The site around the redox-active cysteines of this glutaredoxin, from the Terrabacteria group, posed a problem of mixed chemistry. A small nonpolar patch lay beside exposed backbone groups and among acidic and basic side chains, so a binder had to cover hydrophobic surface while compensating polar groups for the water they lost. Variants of a nanobody were compared at this site. All structures and effects on binding described here came from computational prediction, not from experiment.

Target sequence: MDNLKLYVSTVCPFCKKVERFIKKNNIEGIEITNIDFNSDARDVLVEKGGKKQVPALDLGNKIMYESDDIIDFLGNRE

Starting nanobody: AVQLQASGGGFVQPGGSLRLSCAASGFTSSILGMGWFRQAPGKEREFVSAITLSDGTPYYADSVKGRFTISRDNSKNTVYLQMNSLRAEDTATYYCAAYVLPRGGRNSMEIYWGQGTQVTVSS

Structure prediction before any mutation:
Amino acid sequence: MDNLKLYVSTVCPFCKKVERFIKKNNIEGIEITNIDFNSDARDVLVEKGGKKQVPALDLGNKIMYESDDIIDFLGNRE
Amino acid sequence: AVQLQASGGGFVQPGGSLRLSCAASGFTSSILGMGWFRQAPGKEREFVSAITLSDGTPYYADSVKGRFTISRDNSKNTVYLQMNSLRAEDTATYYCAAYVLPRGGRNSMEIYWGQGTQVTVSS
């Protein structure tokens, strides 16, 4: 199983919500990248998802937006 | 139309100071934060500083901590970047950024960049 990529930004309460969920539930296999500090990651996010919107979970073939949807996905990943 | 108007750039000697300002207009969604990115010729655009508009919590890249101070004026939807102890490596185009709730989104944030203002630090 490959690591999933979670795109976040510095001023982002919804991003913090997802990060807290990952930590509280000890979810593994998530690579967290802050797009404020990584222009390559920003470019990938825009190319695959169409806009600089965070939090965004890169599933490989598509981008999942919205913190509550991402949390539901990660919580049911078993 | 959504606009981010950046101003305050210029030419300054090393050790000098400049104050950038950025005013946001035309946004129909809530602005959650504002900040600054910069881009030097031949380099990638990088984060400089941001501030949360609700509580004024500031954030800085390590390269500018202690030299730059971000502040806000919510009554004018304006943020300021006080840049002290400027160095040649601070030479760049500085872009204002806004972090907004996107139209149609409820649990996400979109980053919007405005036009840049040039800062040149040279002997």

Residues were numbered sequentially along each chain, and belong to the binder unless assigned to the target. At the start, CDR3 residues N107, M109 and I111 formed backbone hydrogen bonds with target S67, V54 and K52, respectively, while framework F47 lay against target T10, D36 and F37. Each variant was made from the best design so far, termed the template.

The CDR3 substitution M109→D was predicted to be damaging. Methionine had packed against target V11, C12 and V54; aspartate retained only the C12 contact and the backbone bond to V54. Framework hydrogen bonds to target R42 and D36 also disappeared. A carboxylate was probably costly to desolvate in these nonpolar surroundings.

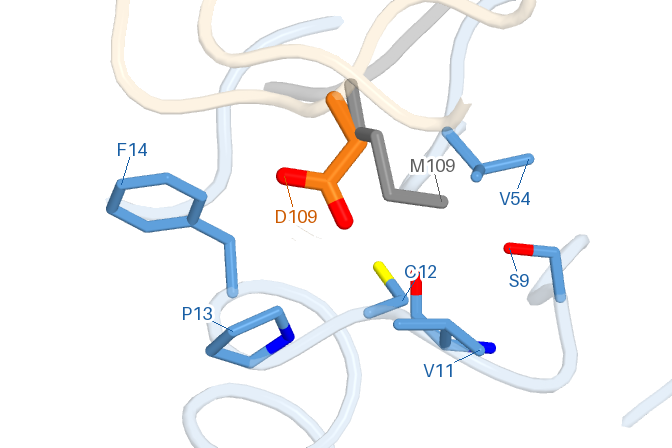
M109→D, with the old side chain gray, the new one orange, and target residues including V11, C12 and V54 blue. Throughout, dashed lines are the polar contacts of just the one model drawn; the text goes by what most predictions agree on, which may be fewer bonds.

With L101→R, also in CDR3, predicted binding was stronger, and this variant became the template. Both side chains rested on target F14, while N107 stopped packing against target D68. Arginine can engage an aromatic ring while keeping its charge hydrated, although the contacts alone did not explain the gain.

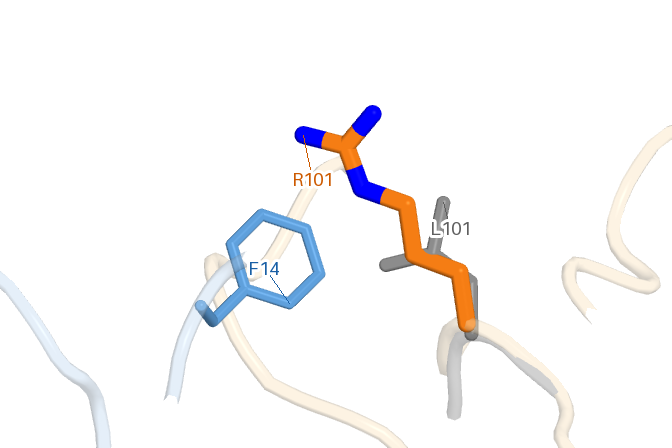
L101→R beside target F14.

In CDR2, A50→Y weakened predicted binding. Tyrosine packed against target V11, which alanine had only grazed, and Y99 gained a hydrogen bond to target S9. However, the framework lost contacts with target D36, S39 and R42, suggesting that accommodating the ring shifted the binder.

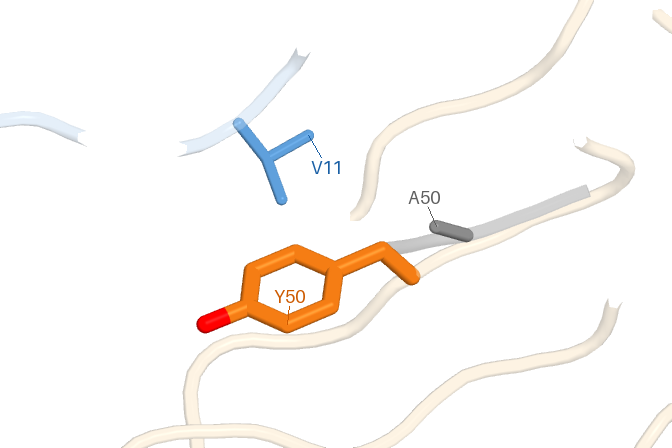
A50→Y beside target V11.

The pair A50→Q/S108→R was predicted to be damaging. Glutamine reached target V11. In CDR3, arginine kept serine's hydrogen bond to target Q53 and replaced that to target E66 with a salt bridge, but approached the positive charge of target K51. Repulsion, or Y59 losing its contact with target V11, may have outweighed the gains; neither substitution was tested alone.

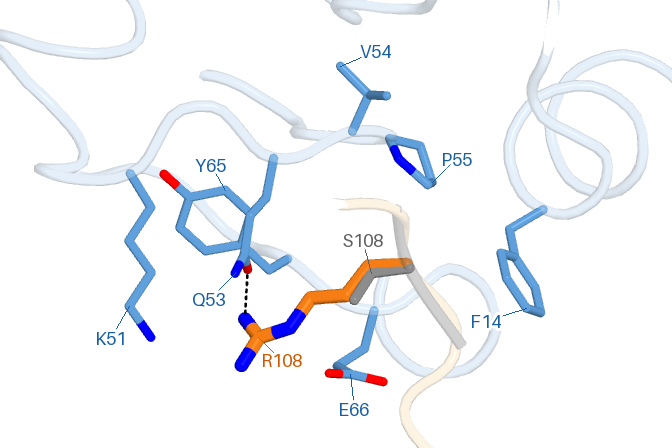
S108→R among target K51, Q53, Y65 and E66.

Predicted binding was weaker for R101→Y/E110→D. Tyrosine preserved the contact with target F14, whereas the shorter acid in CDR3 largely withdrew from target Q53. Neighbouring M109 and I111 lost packing against target V54 and I35, respectively. Either substitution could have been responsible.

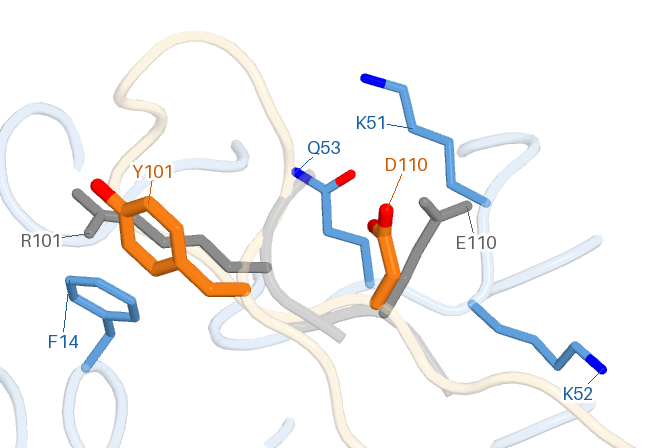
R101→Y/E110→D with target F14, K52 and Q53.

M109→T was predicted to be advantageous and was carried forward. Threonine kept the contact with target C12 and the backbone bond to target V54, but gave up methionine's packing against target V11 and V54. Meanwhile, Y99 settled against target D36. Given the aspartate result, this position appeared to suit a side chain that was both compact and uncharged.

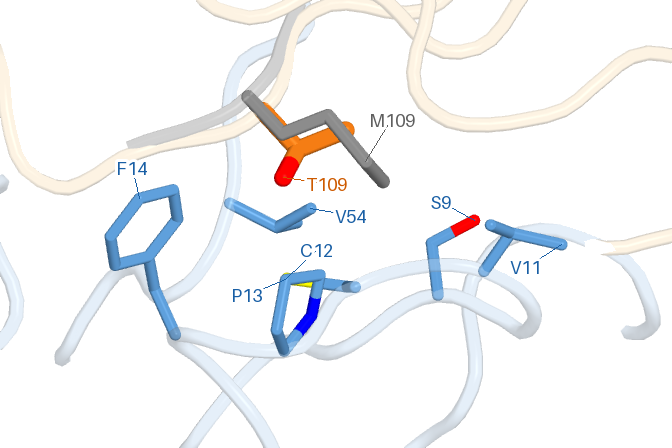
M109→T near target V11, C12 and V54.

Combining R101→Y/N107→S gave weaker predicted binding. Both positions still touched target F14. Serine exchanged asparagine's hydrogen bond to target D68 for bonds to the target's E66 and S67 side chains and nearby backbone. The richer network thus brought no net benefit, although the removal of arginine obscured serine's own effect.

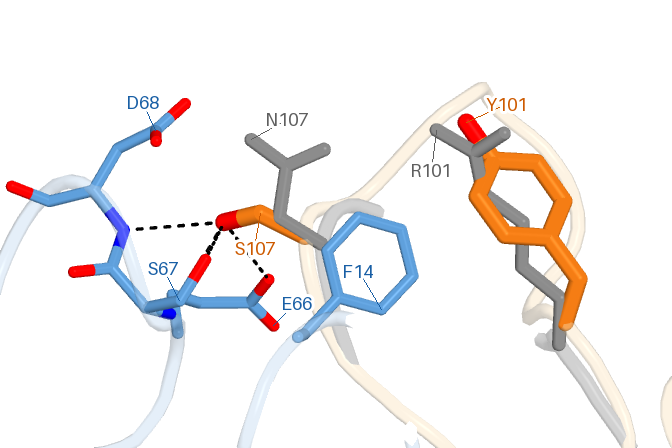
R101→Y/N107→S with target F14, E66, S67 and D68.

On its own, N107→W was predicted to be damaging. The indole lay against target F14, S67 and D68, and the backbone bonds survived, but the hydrogen bond to target D68 was lost. This partly acidic edge probably accommodated a small amide better than a bulky ring.

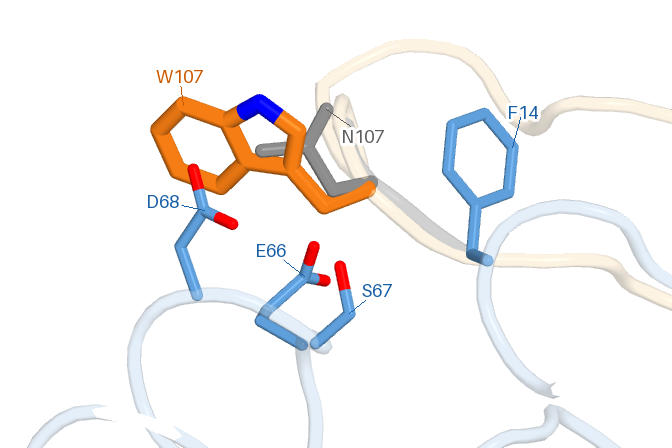
N107→W near target F14, S67 and D68.

For G105→F/E110→Q, predicted binding was stronger, and both substitutions entered the template. Where glycine had made no persistent contact, phenylalanine extended from CDR3 across target K51, Q53 and E66, presumably using their aliphatic portions. Glutamine only skimmed target K51, K52 and Q53, whereas glutamate had packed against Q53. The ring offered a plausible explanation, but its contribution was not isolated. N107 lost its hydrogen bond to target D68, which therefore seemed dispensable.

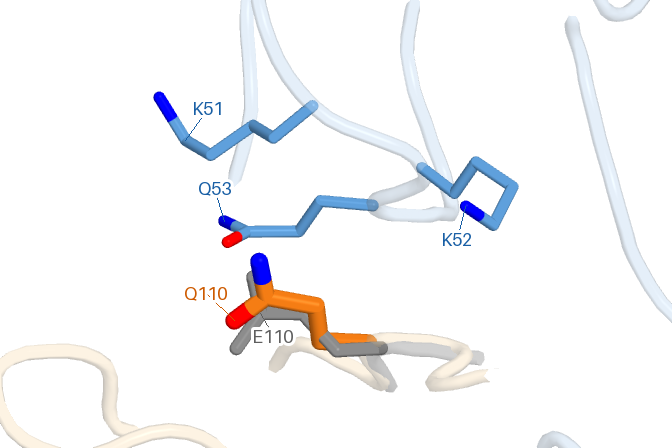
E110→Q beside target K51, K52 and Q53.

Y99→L/F105→L, both in CDR3, was predicted to be severely damaging. In the template, Y99 had contacted target V11 and hydrogen-bonded to target D36, while F105 covered target K51, Q53 and E66. Leucine offers neither a flat ring nor a hydroxyl, but the variant could not be placed reliably on the target, leaving its contacts unknown.

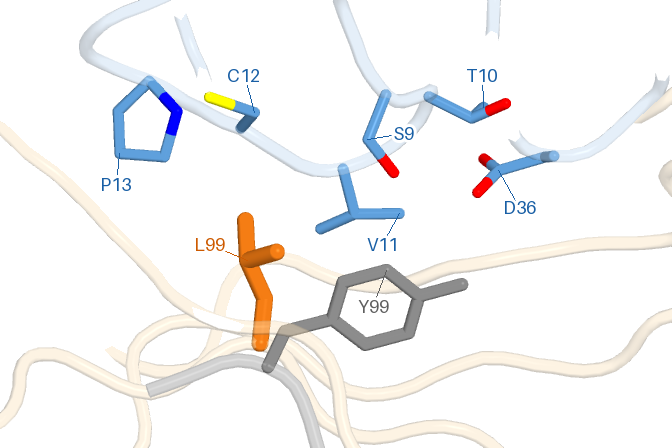
The site of Y99→L, with target T10, V11 and D36.

Predicted binding was much weaker with L32→K/Y99→L. In CDR1, lysine abandoned leucine's contact with target P13. L99 still reached target V11 but no longer engaged target D36, and R101 left target F14. The losses suggested that nonpolar cover and the tyrosine hydrogen bond mattered, without separating their contributions.

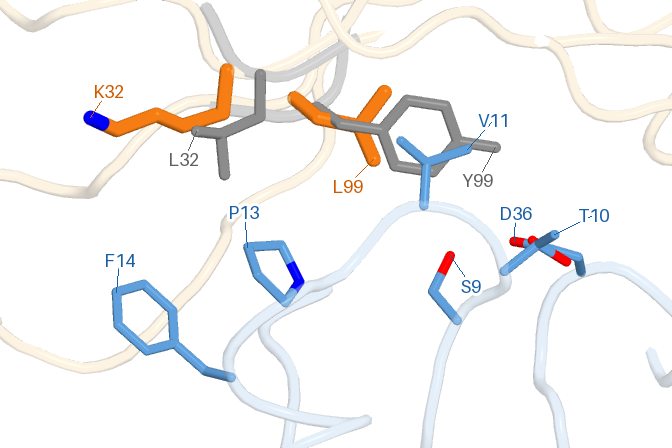
L32→K/Y99→L with target V11, P13, F14 and D36.

The adjacent substitutions R101→A/P102→R greatly weakened predicted binding. Alanine still met target F14, while the new arginine found no lasting partner where proline had brushed target Q53. F105 also lost its packing against target K51, Q53 and E66. Proline may have held CDR3 in a shape that presented this ring, though the loss of R101 could also have contributed.

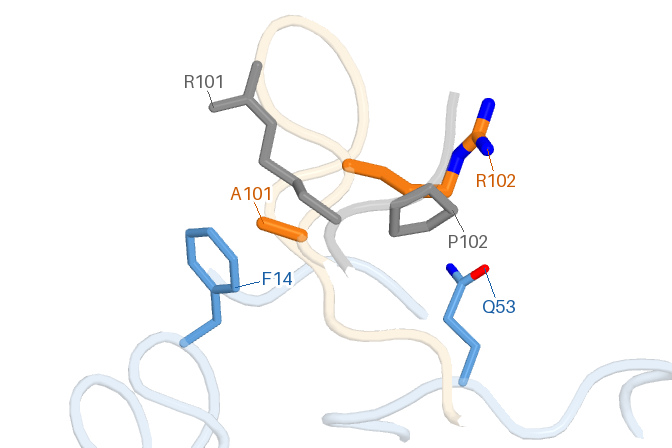
R101→A/P102→R near target F14 and Q53.

T52→I/N107→S was predicted to be damaging. In CDR2, position 52 remained at the margin of target V11. Serine again added hydrogen bonds around target S67, but lacked asparagine's packing against target E66 and D68, and I111 parted from target S9. Its presence in another unfavorable pair hinted at a preference for asparagine.

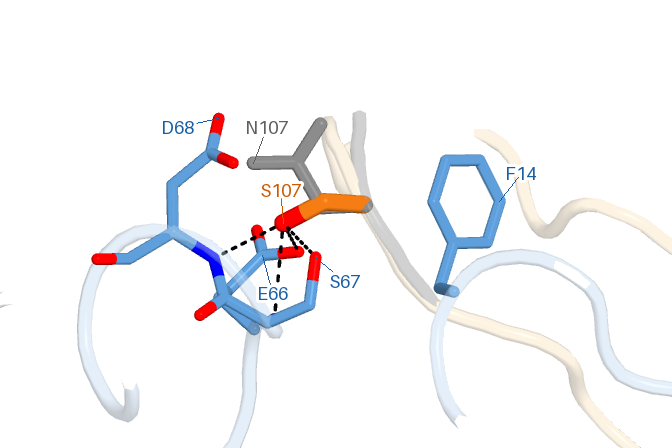
N107→S among target F14, E66, S67 and D68.

With T109→F/Q110→E, predicted binding was far weaker. Phenylalanine added contacts with target V11, P13 and V54, and glutamate lay against target K51. However, L32 lost target P13, and Y99 lost both its packing and its hydrogen bond with target D36. The large ring may have displaced these residues, although the restored charge could not be excluded as a cause.

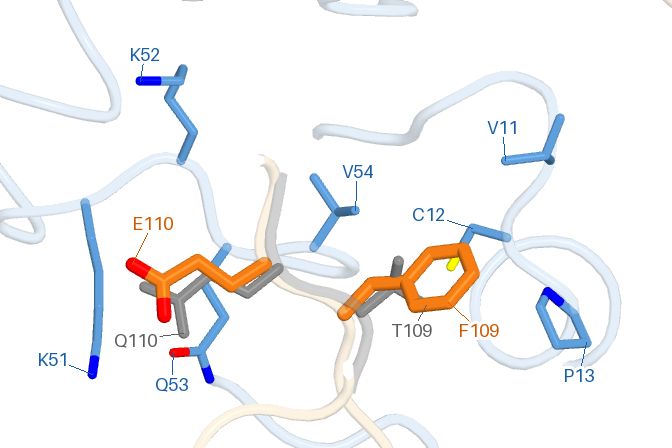
T109→F/Q110→E with target V11, C12, P13, K51 and V54.

T52→A was predicted to be tolerated, with essentially no change, and the template kept threonine. Either residue made only glancing contact with target V11, consistent with a minor role for this side chain.

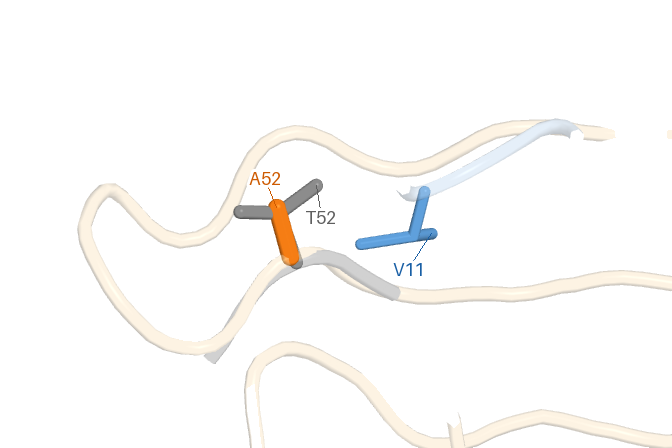
T52→A beside target V11.

For A50→W/F105→H, predicted binding was much weaker. No dependable arrangement of the complex emerged, so new contacts could not be assessed. Tryptophan may have crowded target V11, which alanine had scarcely reached, and the more polar histidine may have replaced phenylalanine poorly over target K51, Q53 and E66.

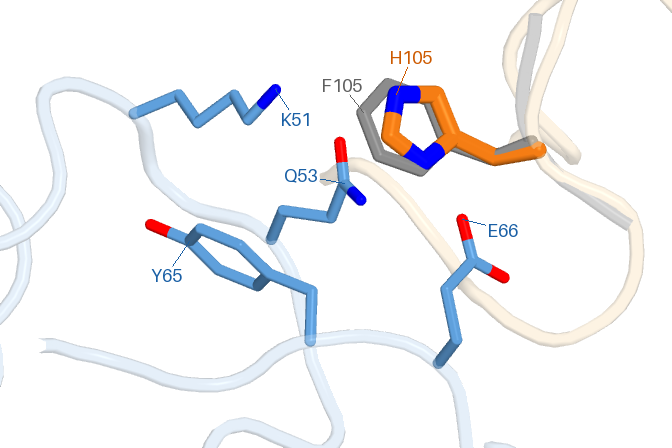
The site of F105→H, with target K51, Q53, Y65 and E66.

The best design overall carried L101→R/G105→F/M109→T/E110→Q. Its interface was modelled with confidence, and its predicted binding was far stronger than that of the starting nanobody.

Final sequence: AVQLQASGGGFVQPGGSLRLSCAASGFTSSILGMGWFRQAPGKEREFVSAITLSDGTPYYADSVKGRFTISRDNSKNTVYLQMNSLRAEDTATYYCAAYVRPRGFRNSTQIYWGQGTQVTVSS

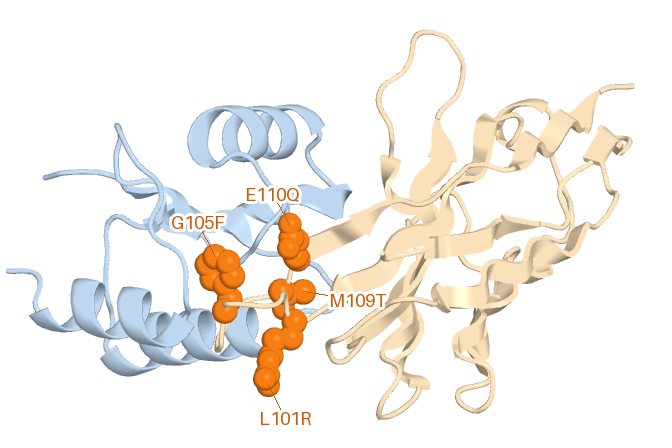
The final complex, with the target pale blue, the binder pale orange and side chains that differ from the start as orange spheres.

Taken together, the predictions favored a CDR3 whose backbone paired with target S67, V54 and K52 through positions 107, 109 and 111, supported by framework F37, F47 and W113 near target D36 and R42. Single substitutions supported arginine at 101 against target F14, compact and neutral threonine at 109 beside target C12, asparagine over tryptophan at 107, and alanine over tyrosine at 50. Paired substitutions pointed less directly to phenylalanine at 105 together with glutamine at 110, tyrosine at 99 bridging target V11 and D36, nonpolar leucine at 32 against target P13, and proline at 102. The predictions disfavored bulk at 50 or 107, an acid or probably a large ring at 109, and added contacts that came at the expense of those already holding the interface together.